# Design review: a minibinder against dTDP-glucose pyrophosphorylase

Target sequence: MDKVILDPNILRKYTLNKYIEAERKNRYIAADLKRKATAYARDVFLQAITYNVSFSWPTKLKFDWYLPDRRIDPDNWTFTQKFIFDGMQRAQIGKRVFLDNDNVKNIKGFDHDFYVDKENPRLEIYEMEVVHEI

Starting binder sequence: RIVKPLKDDAPRSVLARVILERPPEDRLALAKDVLENSPDEQERSTARVIVAKLEAGDSVDPVSLGVN

Computed backbone of the complex, before any changes:
Amino acid sequence: MDKVILDPNILRKYTLNKYIEAERKNRYIAADLKRKATAYARDVFLQAITYNVSFSWPTKLKFDWYLPDRRIDPDNWTFTQKFIFDGMQRAQIGKRVFLDNDNVKNIKGFDHDFYVDKENPRLEIYEMEVVHEI
Amino acid sequence: RIVKPLKDDAPRSVLARVILERPPEDRLALAKDVLENSPDEQERSTARVIVAKLEAGDSVDPVSLGVN
């Protein structure tokens, strides 16, 4: 089973509250935050391509969060999914792109579950079985 | 297969710019040298992507590597 893993200690820089703070300061700070978050995600999925890891679209996606602590609420974490999908779409080597478009045709759904693991904080992303076609 | 997480979000732009400053004929060899010899995991990851792009015939420009 193919999994792609991201680091919550990095993603915590790009939560919903961080994005709102940046927008309240000015639009250039917010745009820079979005650019950096998307770039991190793209780099993760570029690496995945180089290891011949891919998802078979269309699919449903599972996000398993192993958080370093409980300080940040789940809705802040799940906001980073926007940057993760943008990153998937920007990850391309030759003709291979990780995700060509983040639409309902390709993404049939997503689940998020949250755990705490101080010793090995991580976000694991993998495919789930699609139950119904939309 | 499990793709190991990137532990650093430092922009890949520094290595990409260093490589792009070289003549096109030298870029692949430089990127491979970084991949084999760099002690830094983030540099090796970036070099691995650059090698893959060069071998696929992609342009290696700042936008495609997240520079800017």

The target is a Lactobacillaceae dTDP-glucose pyrophosphorylase, or possibly one domain of it. The 68-residue binder pairs its first strand with the target's D2–I5 strand. Its first helix reaches target I10, K13, Y40 and D43, while its third covers L46, Q47, T50 and Y51 on a target helix and I93 in a loop.

Every structure and binding outcome here is computed rather than measured. Substitutions always refer to the binder, and each design is made from, and compared with, the running best.

## P62→D + S64→G

P62→D + S64→G is predicted to strengthen binding and becomes the running best. In the binder's C-terminal loop, P62 has no steady partner, whereas D62 forms a salt bridge and a backbone hydrogen bond with target R42. Position 64 only grazes the target before and after. The new charge pair is a plausible cause, though neither substitution is tested alone.

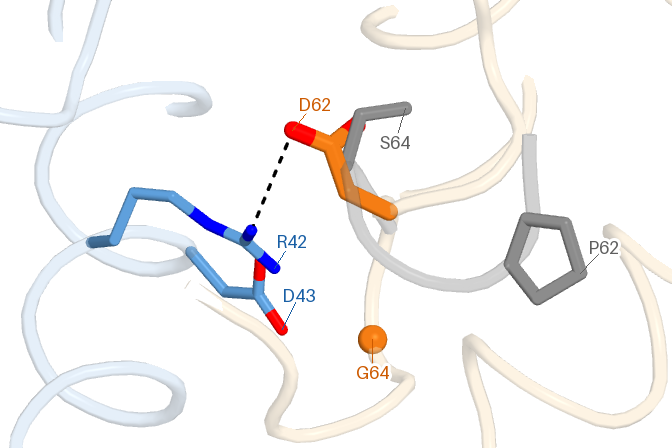
P62→D + S64→G near target R42 and D43, with old side chains gray, new ones orange and target residues blue. Each close-up shows one of several predicted models, with close polar atoms joined by dashes; some don't hold up in repeat predictions, and the text doesn't count them.

## P5→R + K7→E + R48→Q + D58→N

These substitutions are predicted to weaken binding sharply, and the binder cannot be placed reliably. In the running best, binder P5 rests on target I5 and L6, binder R48 hydrogen-bonds to target T50, and binder D58 to the backbone of target G94. Disturbing any of these could contribute.

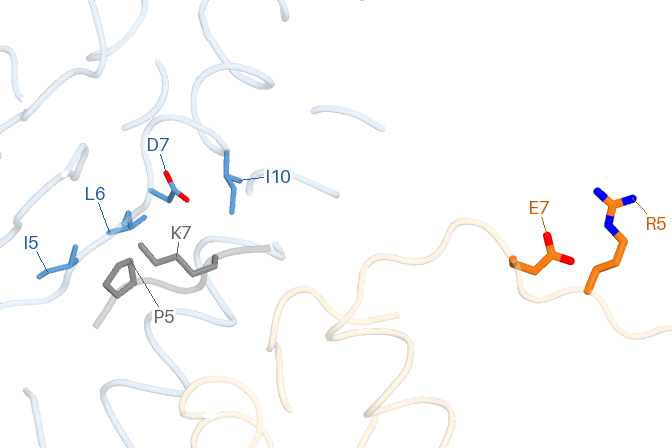
P5→R + K7→E beside target I5, L6, D7 and I10.

## S45→K + G64→S

Predicted binding is much weaker with S45→K + G64→S, and the binding mode is uncertain. The small S45 in the binder's third helix hydrogen-bonds to target Q47, where a long lysine may fit poorly. The return to serine at 64 could also matter.

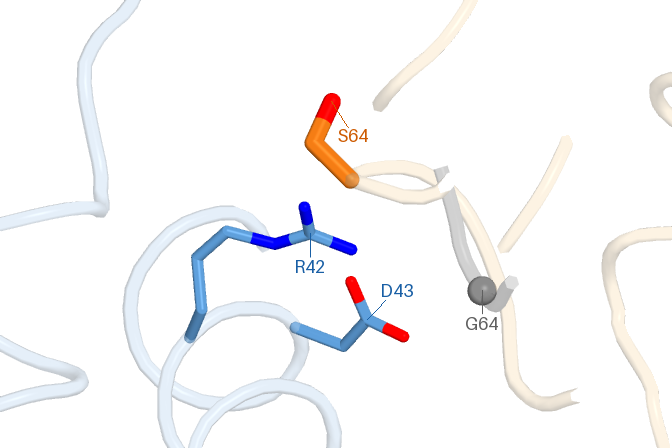
G64→S near target R42 and D43.

## I2→V + A56→I + D62→E + G66→I

This set is also predicted to weaken binding greatly. It shortens the side chain against target I5, enlarges the one against target I93, lengthens the acid paired with target R42 and replaces a flexible loop glycine. Without a trustworthy complex, the cause stays open.

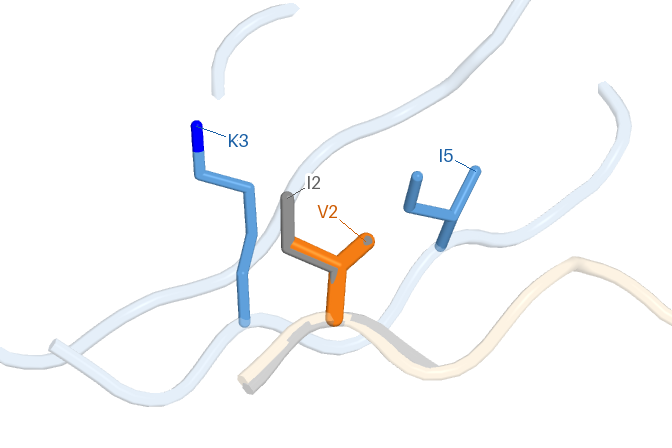
I2→V beside target K3 and I5.

## R1→F + V49→A

R1→F + V49→A substantially weakens predicted binding and leaves the placement unresolved. Phenylalanine cannot reproduce binder R1's salt bridge with target D2, and alanine offers less surface than valine to target L46 and T50. Either loss may be responsible.

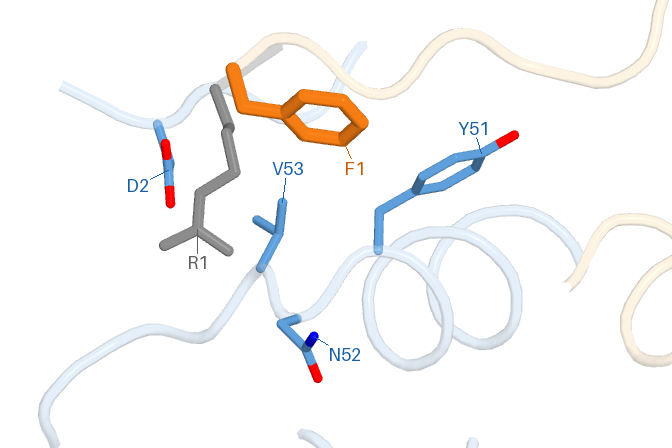
R1→F with target D2, Y51, N52 and V53.

## R12→K + D58→L + G64→K + G66→Y

Binding is predicted to weaken markedly with this combination, which yields no dependable arrangement. Binder R12 normally lies against target D43, and leucine at 58 lacks the side-chain oxygen needed to hydrogen-bond to target G94. Replacing both glycines may also restrict the binder's tail.

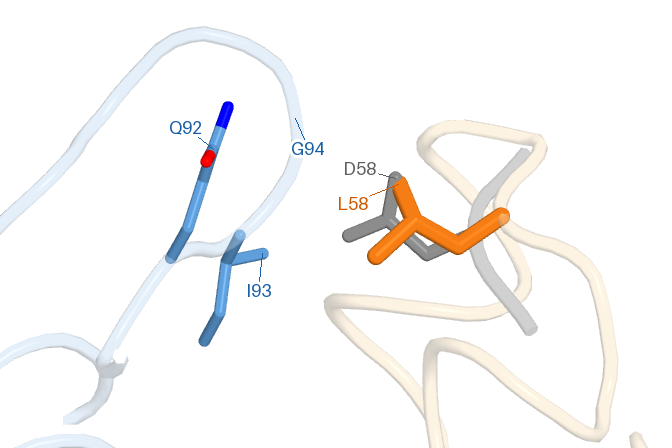
D58→L beside target Q92, I93 and G94.

## K4→P + D9→E + K53→R + D62→E

This design is predicted to weaken binding, and its geometry is uncertain. Proline may disturb the backbone hydrogen bond from binder position 4 to target Q47. The other substitutions preserve charge but alter reach toward target K13, Q92 and R42, respectively.

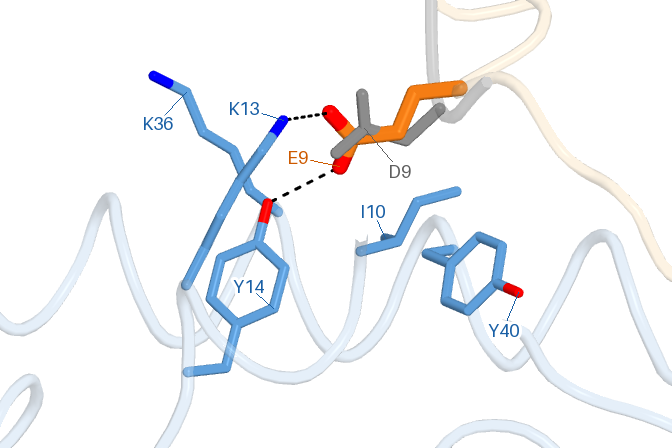
D9→E among target I10, K13, Y14, K36 and Y40.

## R1→K + V3→R

R1→K + V3→R leaves predicted binding about the same and is not carried forward. The binder shifts, giving up its strand pairing with target K3 and I5. Binder K1 finds no steady partner, and R3 sits near the like charge of target R35. These contacts do not explain why the prediction holds up.

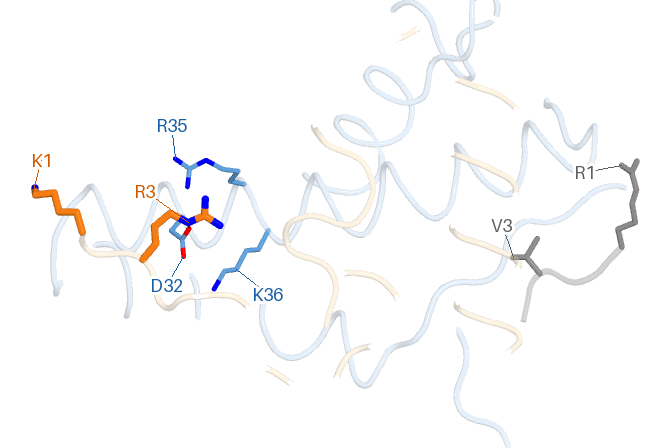
R1→K + V3→R with target D32, R35 and K36.

## I2→Y + V3→L + R12→K + R48→S

Together these are predicted to weaken binding severely, with no reliable docking. Binder V3 fits against target Q47, A48 and V53, where leucine may be too large. Serine at 48 is probably too short to replace arginine across target T50 and Y51.

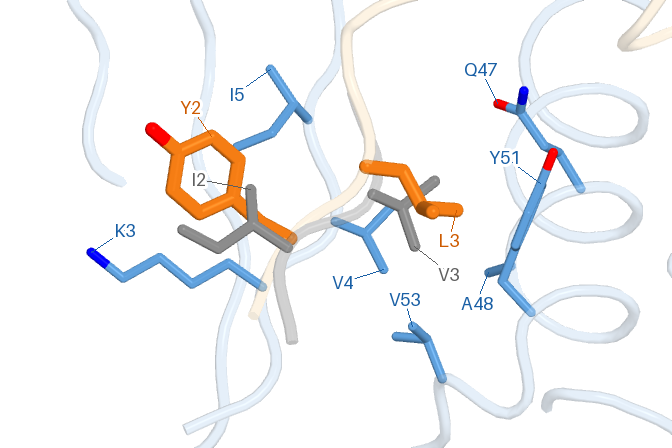
I2→Y + V3→L near target K3, I5, Q47, A48 and V53.

## I2→E + K4→T + K53→L

I2→E + K4→T + K53→L is predicted to strengthen binding greatly and becomes the running best. Binder E2 retains contact with target I5 and adds a salt bridge to target K3. Binder T4 preserves the backbone hydrogen bond to target Q47.

Binder L53 gives up lysine's contacts with target Q92 and I93 but stays against target L46, a suitably nonpolar partner. Better charge and hydrophobic matching may both help, although some strand hydrogen bonds are lost.

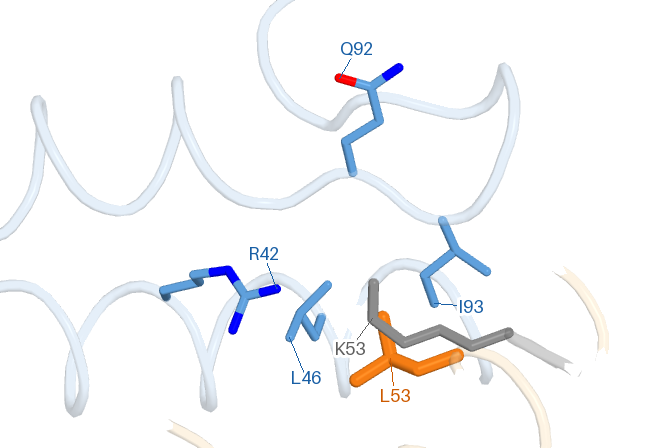
K53→L among target R42, L46, Q92 and I93.

## R1→L + K7→A + R48→N + V49→A

Predicted binding weakens steeply with these substitutions, and no clear binding mode emerges. They remove the arginines serving target D2 and T50 and trim the side chains touching target D7, L46 and Q47, so the damage may be spread across the interface.

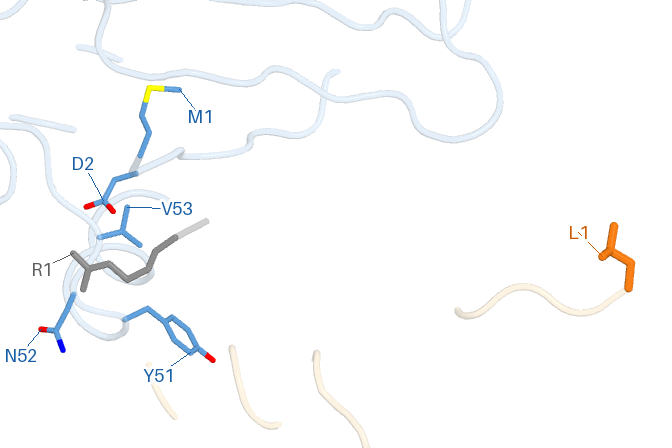
R1→L with target M1, D2, Y51, N52 and V53.

## R1→Y + D8→A + R48→E

R1→Y + D8→A + R48→E is predicted to weaken binding by a wide margin. Binder Y1 only brushes target M1 and D2, while binder A8 loses aspartate's salt bridge with target K13. Binder E48 still touches target T50, but without arginine's hydrogen bonds. These polar losses probably underlie the decline.

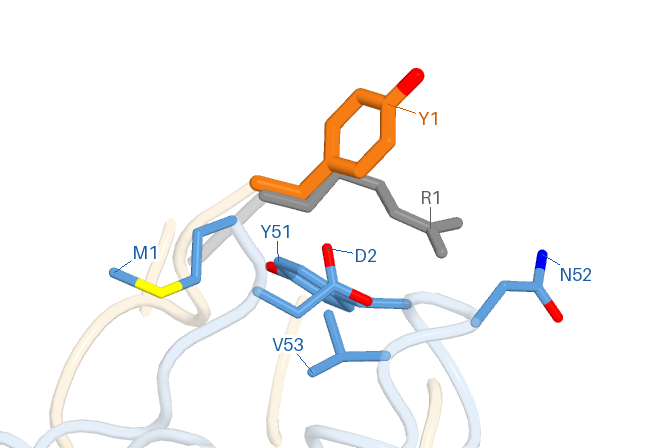
R1→Y with target M1, D2, Y51, N52 and V53.

## K7→Y + L53→N

This pair is expected to weaken binding strongly and leaves the binder's position in doubt. Tyrosine removes a positive charge beside target D7, and asparagine puts a polar amide where leucine meets target L46. Both are plausible mismatches.

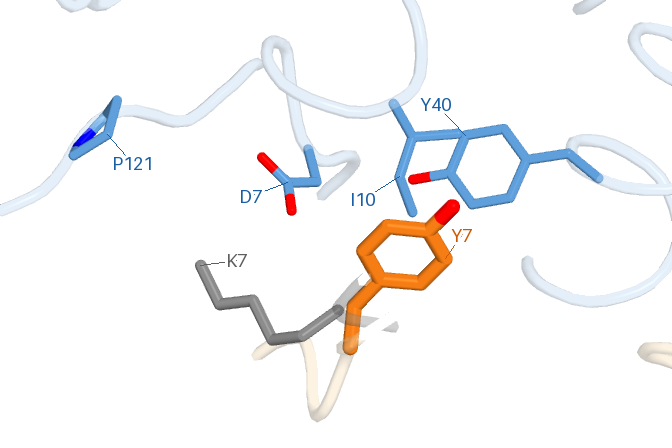
K7→Y near target D7, I10, Y40 and P121.

## R48→S + A56→H

R48→S + A56→H weakens predicted binding. Binder H56 extends alanine's contact with target I93 to G94, but binder S48 scarcely reaches target T50 and loses Y51. The loss of arginine's hydrogen bonds and packing appears to outweigh any gains.

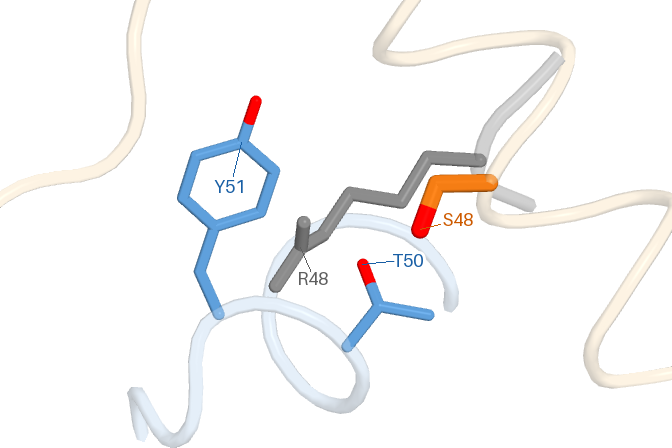
R48→S beside target T50 and Y51.

## L6→P + P11→V

With L6→P + P11→V, binding is predicted to strengthen, and both are carried forward. Binder L6 touches target Y40, D43, V44 and Q47, whereas proline keeps only V44. Position 11 has no lasting contact either way, but binder R1 gains contacts with target Y51 and V53. Proline may stiffen the loop after the binder's strand, though the local contacts do not explain the gain.

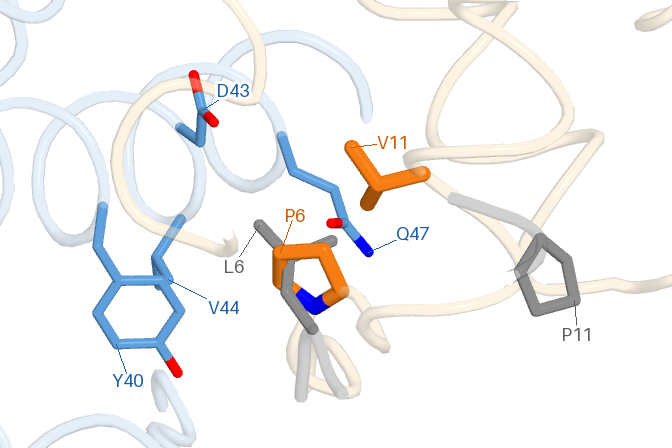
L6→P + P11→V with target Y40, D43, V44 and Q47.

## I19→L + L30→A + Q42→N + L65→F

This combination is predicted to strengthen binding and becomes the running best. Binder L65 lies against target R35, K36 and A39. F65 instead settles on target D43, V44 and Q47, with a backbone hydrogen bond to D43. The broad ring may suit this helix face. The other substitutions make no steady target contact, but could act through the binder's fold.

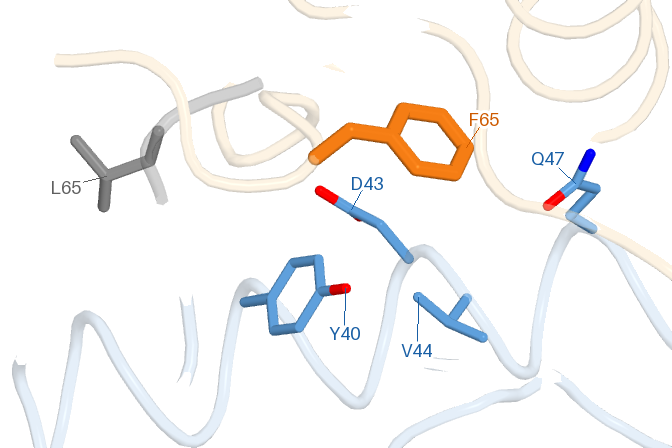
L65→F beside target Y40, D43, V44 and Q47.

## S45→Q + R48→A + V63→L + F65→A

These substitutions are predicted to weaken binding and are not kept. Binder Q45 and A48 still touch the target but lose the hydrogen bonds to target Q47 and T50, respectively. Binder A65 leaves the phenylalanine's patch, position 63 remains peripheral, and binder V3 loses its strand pairing. Any of these losses could contribute.

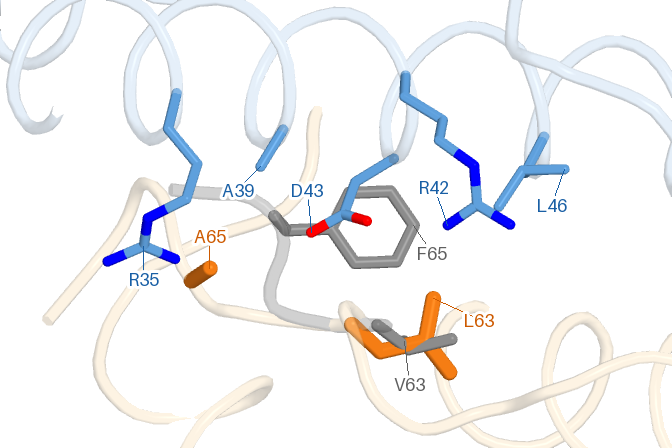
V63→L + F65→A with target R35, A39, R42, D43 and L46.

## The overall best design

The best design carries I2→E + K4→T + L6→P + P11→V + I19→L + L30→A + Q42→N + K53→L + P62→D + S64→G + L65→F. It is predicted to bind far more strongly than the start, through a confidently modelled interface.

Final sequence: REVTPPKDDAVRSVLARVLLERPPEDRLAAAKDVLENSPDENERSTARVIVALLEAGDSVDDVGFGVN

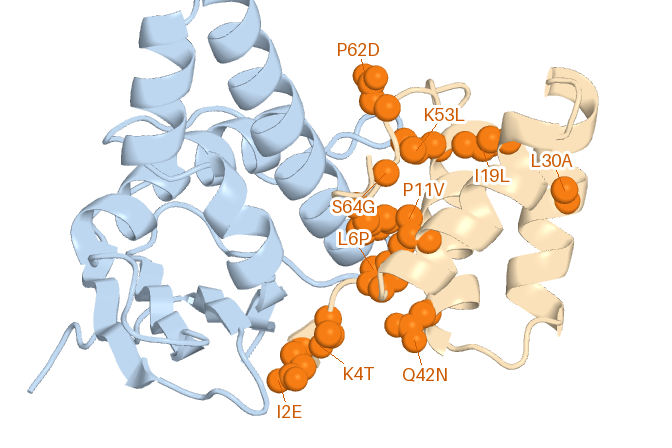
The final complex, with the target pale blue, the binder pale orange and side chains that differ from the start as orange spheres.

## What this target wants

The predictions favor a binder strand paired with target M1, K3 and I5. Binder R1 supplies a positive charge for target D2, and the compact binder V3 fits against target Q47, A48, Y51 and V53.

On the binder's third helix, they favor a small hydrogen-bonding residue at 45 for target Q47 and arginine at 48 for target T50 and Y51. Aliphatic side chains at 49 and 53 cover target L46, and alanines at 52 and 56 meet target I93. Beyond the helix, binder D58 hydrogen-bonds to target G94, and an aromatic residue at 65, flanked by glycines, lies across target D43, V44 and Q47. The salt bridges from binder E2 and D62 do not persist in the final model, so they appear optional.

The predictions disfavor replacing binder R48, putting an uncharged residue at 1, trimming V49 to alanine, or adding bulk at 45 or 66. Every design with such a change has weaker predicted binding, but each also carries other substitutions, so these preferences remain inferences.